# Tuning a nanobody against a Pseudoalteromonas ParA family protein

The target was a ParA family protein from Pseudoalteromonas: MIIVLAHQKGGVGKTTTALNLVEIMKPDIIIDQDAHDGISFLNEYREPGNKLNVIHGLDKASMIKTLRQSEQGKTIVVDCGGFDSDVNRVAIALADVVLVPSNDDIKEVKGLNRFNDMLVEISNDLGEQQVGHVFLTRTHPSRKHFEDFEGFVNEMSHLKMLSTRIPTSKFHNIAHFEGVGVTAHRKTKYSDAARDIKALAKEVTLLLESKKDEQ

The starting binder was a 123-residue nanobody (VHH): EVKLVESGGGLVQPGGSLRLSCAASGGSVIMSSNGWYRQTPGKQRDLVADIFTKIVINYGDSVKGRFTISRDNTKNTVYLQMNSLKPEDTAVYYCARRPGSRRDFLRRDWAYWGQGTQVTVSS

In silico complex, binder last:
């Protein structure tokens, strides 16, 4: 199975979400396309016996070659770098699930519209619909209503909302000092942040199971 | 049923160019993986190039930068533009197609093969 995390603009907690998801899901391969401080960087802080299998900076041909390992039953997570590139479009085209972290800022709405246009182009070239699964990140912990943002996403032809929301939390940073996800750190594993990530992982797993039945 | 017919092979001098075509009757180039393979006597068929979408394209190492695969959806046809040809490119070239979703592109068990077209590069 191939899971792709993509974002339309920086600063939306994509690397934090990627690290947290791979900590729970334990994929066979992690592809880090971030130019700087991605999962590859955080992996350096992990204990030697607890390193992730991270591949950094693949070109288009290497991306295709690596993603073919999913035919052997491997689970692969791609953390896309940048907003739009040929390498990212390859990963998105081949993905079983595309995850799109976003906040409810007005700048994100414009970026999501551009991301939807890219999914339309990819879908037309595929001959089938590729969908981006949007979830809210960096929300205020006390805020529970996002009707305007959700309404916008529901109007997009190739975007769908996930139910899970990932509020801002200092617990992510505490776990990051050891290069681990919030669910794996002794000070954070019972937090609300860990619970929210577990809920996200559950939704992603359900999406993957629905794709597995289509095989 | 899908039938694949290659054309455009022939004799060319080193450094020359050829364009191969793979016309299909039946099926659709959309929702399909399409590929070119080549075979010399006594050897297995080697991947030359495959195309699933206009951005999901792969080339064999020996042909990168010299060969270009493309498709024309309205003509249900796949092309292989071969430039800077070398004697080592001499082979029978086969087109192949696998209908299916994007997951089927990651599988290389091709459902349909053409009859082949000879390419000969010699001075």
């Amino acid at each position: 199975m191939i899971i792709v995390l993509a974002h339309q603009k920086g600063g939306v907690g994509k690397t934090t979400t990627a690290l947290n998801l791979v900590e729970i899901m334990k994929p066979d391969i992690i592809i880090d396309q971030d130019a700087h401080d991605g999962i590859s960087f955080l992996n350096e802080y992990r204990e030697p016996g607890n390193k992730l299998n991270v591949i950094h900076g693949l070109d288009k041909a290497s991306m295709i070659k690596t993603l073919r390992q999913s035919e052997q039953g491997k689970t692969i997570v791609v953390d896309c770098g940048g907003f739009d590139s040929d390498v990212n479009r390859v990963a998105i085209a081949l993905a079983d699930v595309v995850l799109v972290p976003s906040n409810d800022d007005i700048k994100e709405v414009k970026g999501l519209n551009r991301f939807n246009d890219m999914l339309v182009e990819i879908s037309n070239d595929l001959g089938e619909q590729q969908v981006g699964h949007v979830f809210l990140t960096r929300t205020h912990p006390s805020r529970k209503h996002f009707e305007d943002f959700e309404g916008f996403v529901n109007e997009m032809s190739h975007l769908k909302m996930l139910s899970t929301r990932i509020p801002t939390s200092k617990f992510h940073n505490i776990a990051h000092f050891e290069g681990v996800g919030v669910t794996a750190h002794r000070k954070t594993k019972y937090s609300d942040a860990a619970r929210d990530i577990k809920a996200l992982a559950k939704e992603v797993t359900l999406l993957l199971e629905s794709k597995k039945d289509e095989q | 049923e899908v039938k694949l017919v290659e054309s455009g092979g022939g004799l060319v001098q080193p450094g020359g160019s050829l364009r191969l075509s793979c016309a299909a009757s039946g099926g659709s180039v959309i929702m399909s993986s399409n590929g070119w393979y080549r075979q010399t006597p006594g050897k297995q068929r080697d991947l030359v190039a495959d195309i699933f979408t206009k951005i999901v394209i792969n080339y064999g190492d020996s042909v990168k930068g010299r060969f270009t695969i493309s498709r024309d959806n309205t003509k249900n046809t796949v092309y292989l533009q071969m430039n800077s040809l070398k004697p080592e490119d001499t082979a029978v070239y086969y087109c192949a197609r696998r209908p299916g979703s994007r997951r089927d592109f990651l599988r290389r068990d091709w459902a349909y093969w053409g009859q082949g077209t000879q390419v000969t590069v010699s001075s």

The target site was mostly helical. It offered hydrophobic side chains (Ile64, Val90, Leu94, Leu126) among charged ones (Arg68, Glu71, Asp86, Arg89, Asp125) and extended to the C-terminus. Numbering is sequential along each chain and follows no antibody scheme.

All structures and binding outcomes here were computed, not measured. Each variant was made from, and compared with, the best design up to that point, called the parent sequence.

## 1. p.Ile30Leu, p.Thr53Arg and p.Ser101Gly

The binder was changed by p.Ile30Leu in CDR1, p.Thr53Arg in CDR2 and p.Ser101Gly in CDR3, and predicted binding was impaired. Neither design could be placed reliably on the target, so contacts could not explain the drop. The starting design remained the parent sequence.

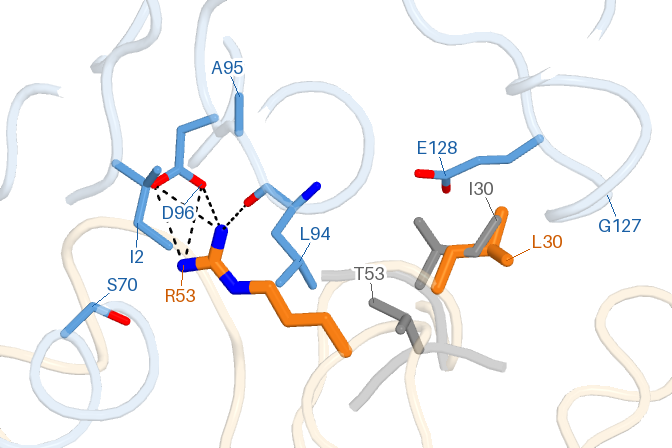
p.Thr53Arg and p.Ile30Leu near target Leu94, Asp96 and Glu128, with the old binder laid onto the new pose (old side chains gray, new ones orange, target residues blue). The close-ups each come from a single predicted structure, whose polar contacts are dashed; the text goes by what most predictions agree on, which may be fewer bonds.

## 2. p.Met31Asn, p.Ser101Asn and p.Arg102Phe

For p.Met31Asn in CDR1 with p.Ser101Asn and p.Arg102Phe in CDR3, the model expected binding to fall. The binder's placement was again uncertain, leaving no structural explanation, and the set was discarded.

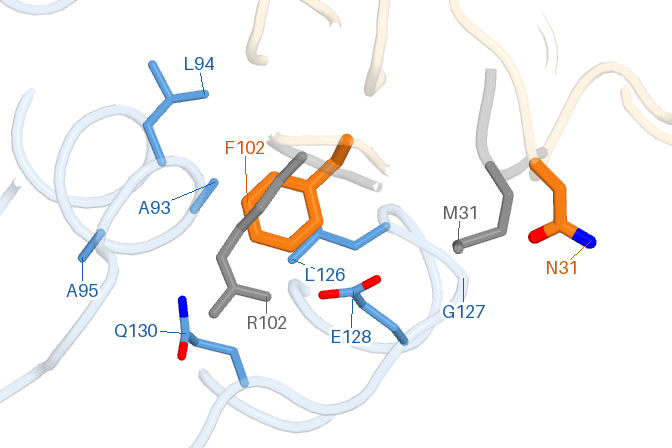
p.Arg102Phe and p.Met31Asn near target Leu94, Leu126, Glu128 and Gln130.

## 3. p.Ile30Leu, p.Ile55Val and p.Phe105Val

After p.Ile30Leu, p.Ile55Val and p.Phe105Val, one in each CDR, the complex was predicted to form more readily. A well-defined pose emerged, with binder Leu30 against target Leu126 and Gly127, and binder Val55 against target Asp86, Arg89 and Val90. Val105 made no consistent contact.

The smaller side chains may have helped the loops settle, but no mutation was isolated, and p.Ile30Leu had also been in the losing variant 1. All three were carried forward.

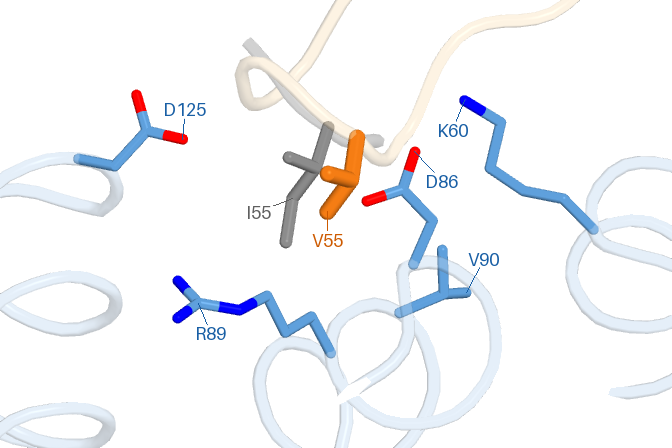
p.Ile55Val beside target Asp86, Arg89 and Val90.

## 4. p.Leu106Asn

With p.Leu106Asn in CDR3, the modelled binder fell far short of the parent sequence. Leu106 had rested against target Arg68 and Leu94 while its backbone hydrogen-bonded to Arg68. With asparagine, the pose became unreliable. The two side chains are similar in size, so the likely problem was a polar amide where the target offered nonpolar surface. Leu106 stayed.

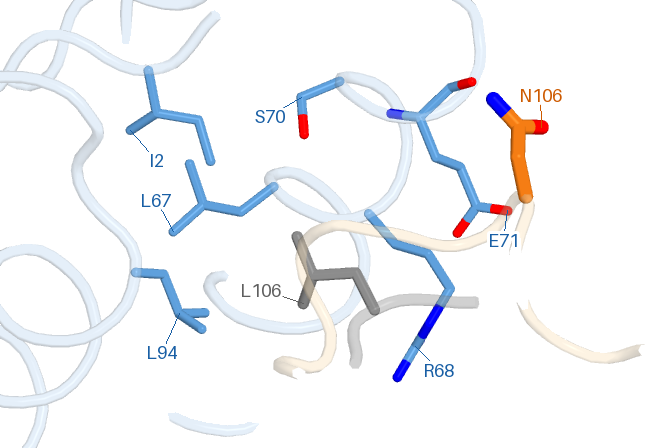
p.Leu106Asn laid onto the earlier pose, near target Leu67, Arg68 and Leu94.

## 5. p.Asn58Thr

The mutation p.Asn58Thr in CDR2 enhanced predicted binding. Asn58 had only grazed target Ile64 and Arg68, whereas Thr58 hydrogen-bonded to Arg68. Binder Asp50 also gained a salt bridge to that arginine. Better pairing around Arg68 plausibly outweighed the loss of a backbone hydrogen bond from binder Arg107 to target Glu71. Thr58 joined the parent sequence.

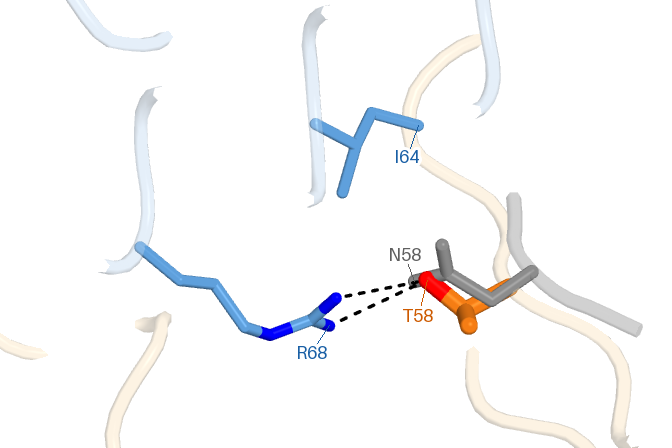
p.Asn58Thr beside target Ile64 and Arg68.

## 6. p.Thr58Glu

For p.Thr58Glu, the model expected binding to hold about level. Glu58 replaced the hydrogen bond to target Arg68 with a salt bridge and leaned on Ile64, while binder Leu106 gained contact with target Glu71. Stripping water from a carboxylate is costly, and Arg68 already had binder Asp50 as a partner, which may be why the new contacts brought no net gain. Thr58 was retained.

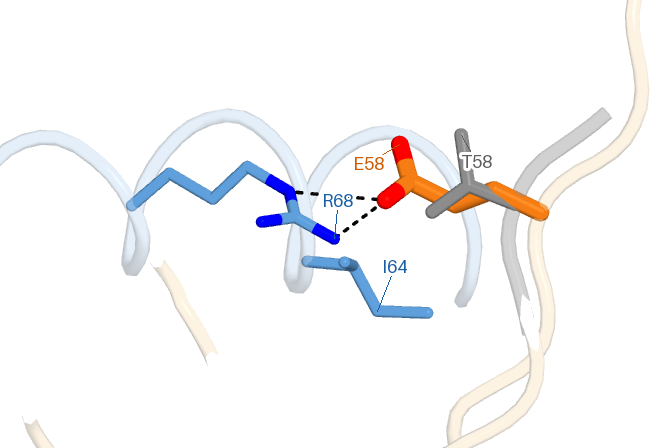
p.Thr58Glu beside target Ile64 and Arg68.

## 7. p.Ser33Leu

Once the binder carried p.Ser33Leu in CDR1, its complex was predicted to form far more readily. Neither serine nor leucine consistently touched the target, so direct contacts did not explain the gain. Elsewhere, binder Arg107 recovered its backbone hydrogen bond to target Glu71. Leucine may have supported the binding loops from within the nanobody, and it was carried forward.

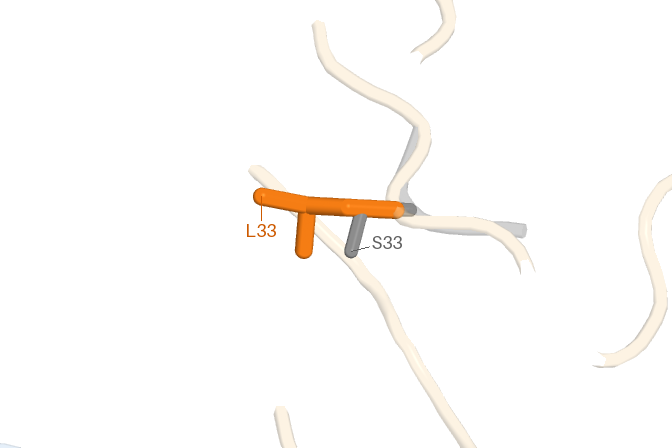
p.Ser33Leu, with no target residue close enough to be drawn.

## 8. p.Val56Leu

With p.Val56Leu in CDR2, the binder was predicted to underperform the parent sequence by a wide margin. Both side chains contacted target Ile64, Val90 and Leu94. The losses lay elsewhere, as binder Leu30 came away from target Leu126 and binder Phe52 from target Leu94. The longer leucine probably propped its neighbours off the surface despite having suitable chemistry. Val56 stayed.

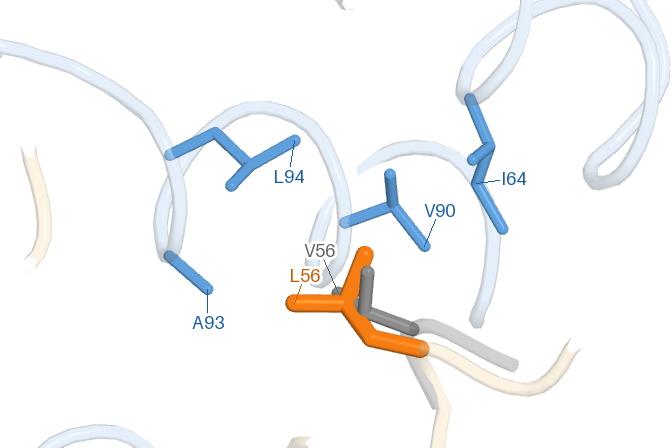
p.Val56Leu among target Ile64, Val90, Ala93 and Leu94.

## 9. p.Arg102Met and p.Arg107Trp

CDR3 was changed by p.Arg102Met and p.Arg107Trp, and a large impairment of predicted binding followed. Arg102 had formed a salt bridge with target Glu128 and hydrogen bonds to Gln130 and the Ala95 backbone. Arg107 had lain against target Glu71, bonding to it through its own backbone.

The variant had no dependable pose and was dropped. Removing positive charges beside acidic residues was a likely cause, though the mutations could not be judged separately.

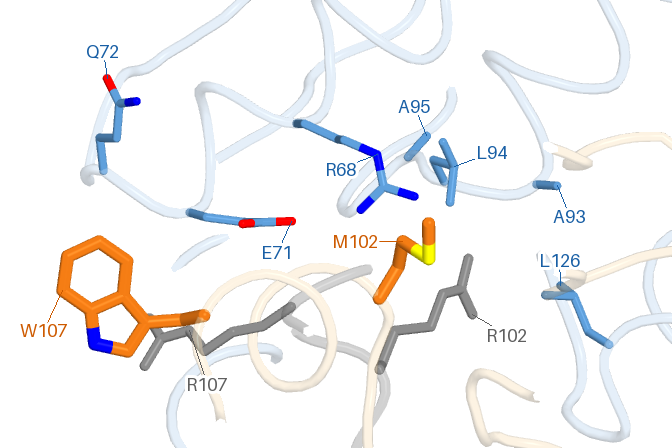
p.Arg102Met and p.Arg107Trp laid onto the earlier pose, near target Glu71, Leu94 and Ala95.

## 10. p.Asp50Ser and p.Val55Leu

For p.Asp50Ser and p.Val55Leu in CDR2, binding was expected to fall. Ser50 gave up the salt bridge to target Arg68. Leu55 still reached target Asp86 and Arg89 but no longer Val90, and binder Arg103 lost contact with target Gln215. Either the missing charge or the altered fit could have been responsible, and neither mutation was kept.

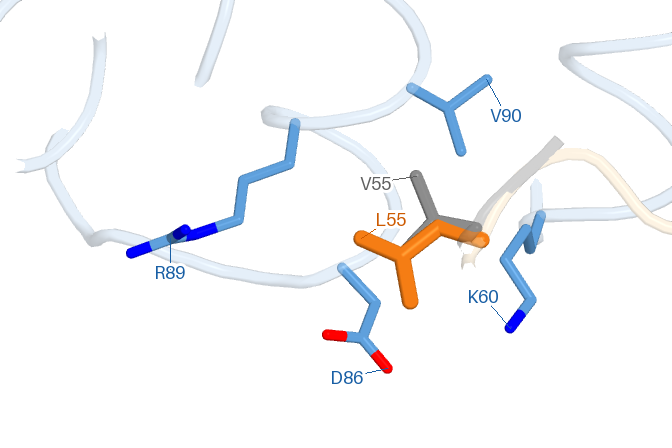
p.Val55Leu beside target Lys60, Asp86, Arg89 and Val90.

## 11. p.Thr53Gly, p.Lys54Glu and p.Arg102Asp

After p.Thr53Gly and p.Lys54Glu in CDR2 and p.Arg102Asp in CDR3, the complex was predicted to form far less readily. Thr53 had touched target Asp125 and Leu126, the Lys54 backbone had bonded to Asp125, and Arg102 had paired with Glu128.

The variant could not be placed with confidence and was rejected. Its new carboxylates probably repelled this acidic stretch of the target, while glycine may have loosened CDR2.

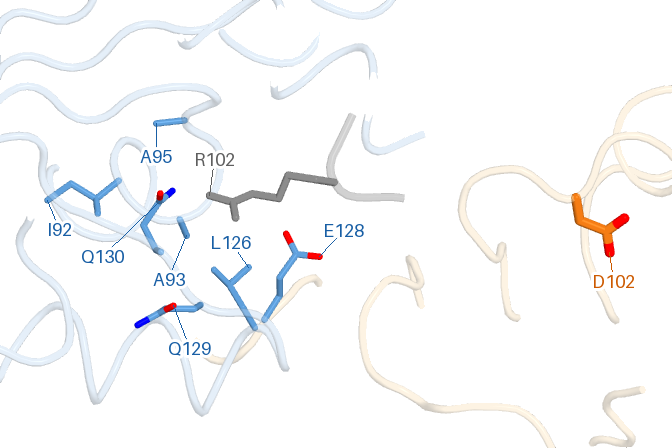
p.Arg102Asp laid onto the earlier pose, near target Ala95, Glu128 and Gln130.

## 12. p.Arg102Asn, p.Arg103Leu and p.Asp104Gly

With p.Arg102Asn, p.Arg103Leu and p.Asp104Gly in CDR3, the modelled binder trailed far behind the parent sequence. Asn102 lost the polar network around target Glu128 and merely brushed Leu94. Position 103 traded a salt bridge to target Asp96 and contacts with Lys212 and Gln215 for packing against Arg68 and Leu94. Gly104 lost a faint contact with target Ser70 and Glu71, and binder Arg107 lost its backbone bond to Glu71.

The new packing apparently could not replace the charge pairs, and the parent sequence stood.

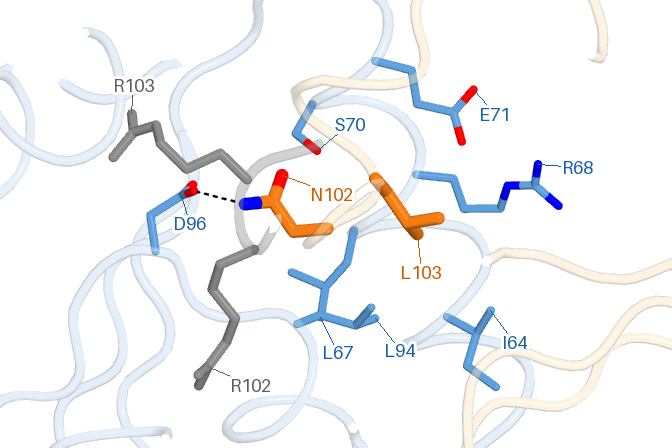
p.Arg103Leu and p.Arg102Asn near target Arg68, Leu94 and Asp96, with the old binder laid onto the new pose.

## 13. p.Asp50Tyr

The binder was changed by p.Asp50Tyr, which impaired predicted binding. Tyrosine only skimmed target Ile64 and Arg68, where aspartate had made a salt bridge to Arg68, and binder Leu106 lost its backbone bond to the same arginine. Together with variant 10, this suggested that position 50 benefited from a compact, negatively charged side chain. Asp50 stayed.

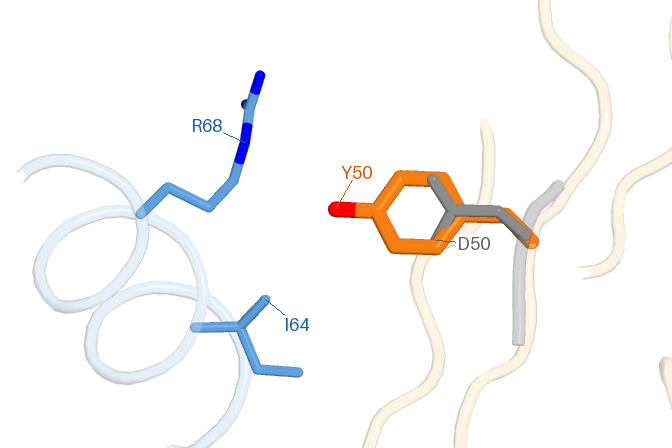
p.Asp50Tyr beside target Ile64 and Arg68.

## 14. p.Leu30Val, p.Met31Ile and p.Arg102Tyr

For p.Leu30Val, p.Met31Ile and p.Arg102Tyr, the model expected binding to fall sharply. Both CDR1 positions lost their packing against target Leu126, although the main-chain hydrogen bond from position 31 survived. Tyr102 lost the arginine's bonds to target Ala95, Glu128 and Gln130, making only glancing contact with Asp96 and Lys211. The set was dropped.

Every variant replacing Arg102 had fared worse, though always in company with other mutations.

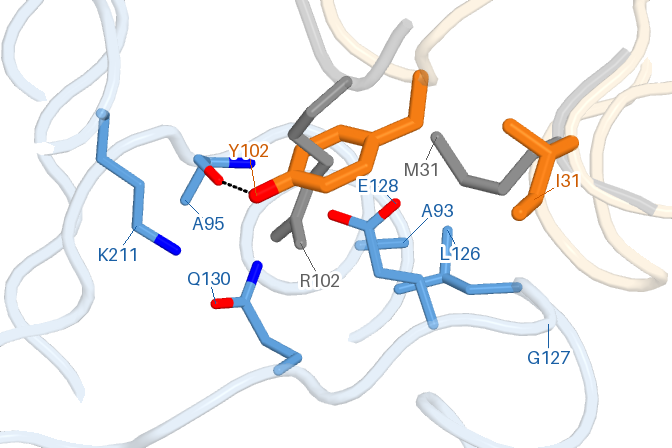
p.Arg102Tyr and p.Met31Ile near target Ala95, Leu126, Glu128 and Lys211.

## 15. p.Met31Gly and p.Lys54Ser

After p.Met31Gly and p.Lys54Ser, the complex was predicted to form more readily. Gly31 gave up methionine's packing against target Leu126 and Glu128 but kept the main-chain bond to Leu126. Ser54 kept its backbone bond to target Asp125 and added hydrogen bonding through its hydroxyl. In CDR3, Arg102 gained contact with target Glu214 and Gln215, and Asp104 with target Glu71.

The benefit may have come from the serine, from a shift in CDR3, or from both. The two mutations entered the parent sequence together.

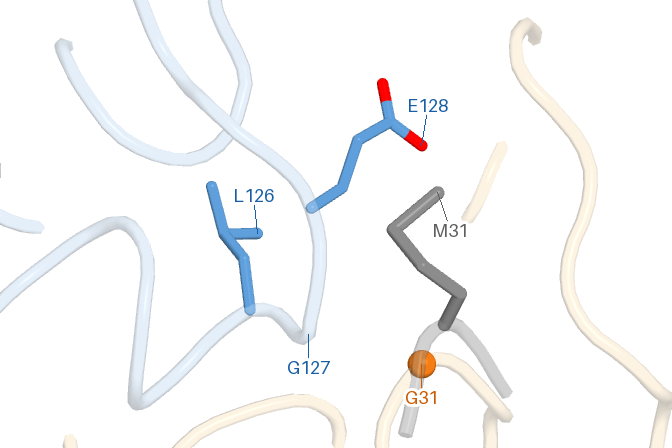
p.Met31Gly beside target Leu126, Gly127 and Glu128.

## 16. p.Thr53Asn and p.Arg103Tyr

With p.Thr53Asn and p.Arg103Tyr in place, the binder was predicted to underperform the parent sequence. Asn53 gained a hydrogen bond to target Asp125 but lost contact with Leu126, perhaps for lack of threonine's methyl group. Tyr103 still touched target Gln215 without the earlier backbone bond, and binder Arg107 lost its bond to the target's Glu71 backbone. The losses seemingly outweighed the gain, and neither mutation was kept.

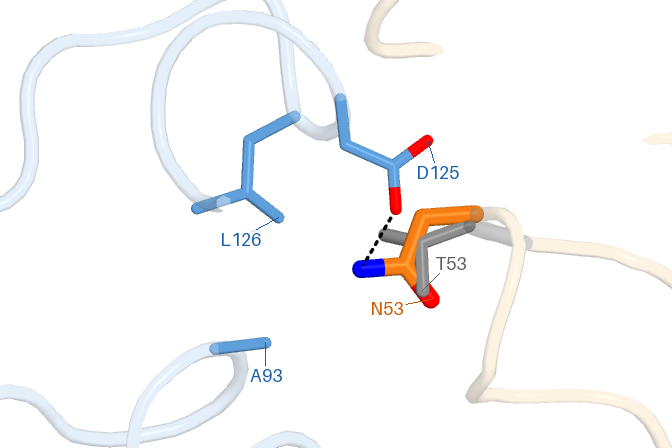
p.Thr53Asn beside target Ala93, Asp125 and Leu126.

## 17. p.Arg108Glu

The mutation p.Arg108Glu in CDR3 greatly impaired predicted binding. Arg108 had sat near the like-charged target Arg68, so a charge reversal might have looked attractive. Yet Glu108 found no steady partner, binder Arg102 lost its packing against target Glu214 and Gln215, and binder Arg103 lost its own against Gln215. An acid in this arginine-rich loop may have changed its shape. Arg108 stayed.

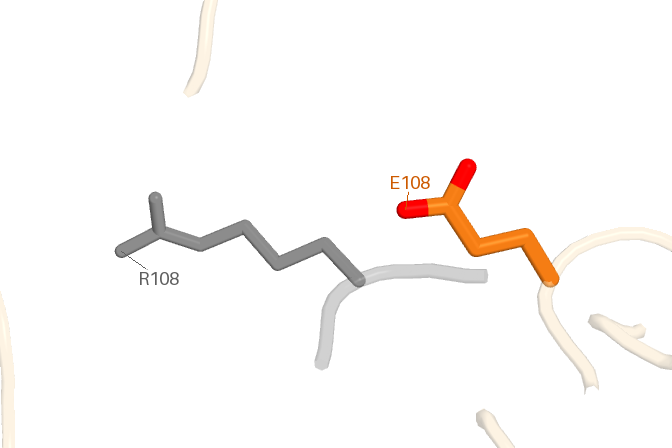
p.Arg108Glu, with the old binder laid onto the new pose and no target residue close enough to be drawn.

## 18. p.Val55Ile and p.Val56Ile

For p.Val55Ile and p.Val56Ile, the model expected binding to stay about the same. Ile55 kept contact with target Arg89 and Val90, reached Asp86 and made a backbone hydrogen bond to Lys60. Ile56 covered the same patch as valine, and binder Arg103 gained a bond to the target's Leu208 backbone.

Isoleucine shares valine's beta branching, which may explain why it was tolerated at position 56 when leucine was not. With no clear gain, the valines remained.

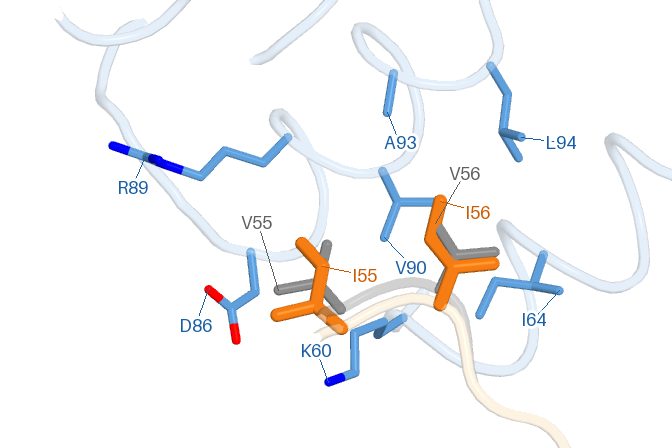
p.Val55Ile and p.Val56Ile among target Lys60, Ile64, Asp86, Arg89, Val90 and Leu94.

## The best design and what the target favored

Variant 15 was the best design, with far better predicted binding than the start and a confidently modelled interface. It carried p.Ile30Leu, p.Met31Gly, p.Ser33Leu, p.Lys54Ser, p.Ile55Val, p.Asn58Thr and p.Phe105Val.

Its sequence was: EVKLVESGGGLVQPGGSLRLSCAASGGSVLGSLNGWYRQTPGKQRDLVADIFTSVVITYGDSVKGRFTISRDNTKNTVYLQMNSLKPEDTAVYYCARRPGSRRDVLRRDWAYWGQGTQVTVSS

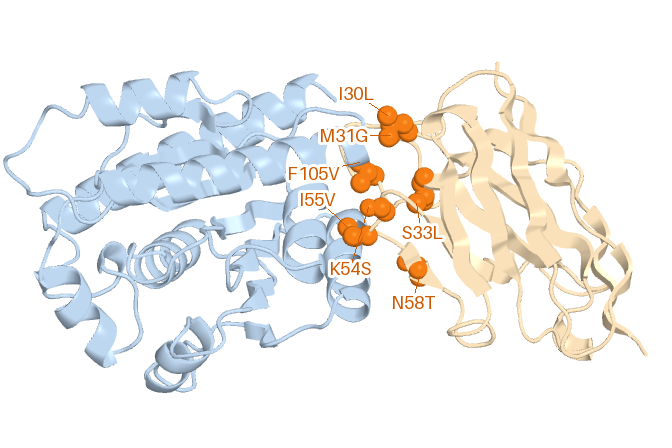
The final complex, with the target pale blue, the binder pale orange and side chains that differ from the start as orange spheres.

The predictions favored a closely fitted hydrophobic centre, with binder Phe52, Val56 and Leu106 around target Leu94, Val55 on target Val90, and Leu30 and Thr53 on target Leu126. Valine or isoleucine suited positions 55 and 56. Leucine was strongly preferred to serine at 33, even without steady target contact.

Around that centre, they favored complementary polar groups. Binder Asp50 paired with target Arg68, and threonine or glutamate served at 58, although Thr58 was not among the final contacts. Binder Ser54 and framework Arg71 engaged target Asp125, while Gly31 bonded to target Leu126 through backbone alone. CDR3 did best with its arginines intact, Arg102 and Arg103 ending at the target's C-terminus and Arg107 at target Glu71.

The clearest things to avoid, each predicted from a single mutation, were leucine at 56, asparagine at 106, tyrosine at 50 and glutamate at 108. The combined variants also argued, less directly, against replacing Thr53 or the arginines at 102, 103 and 107.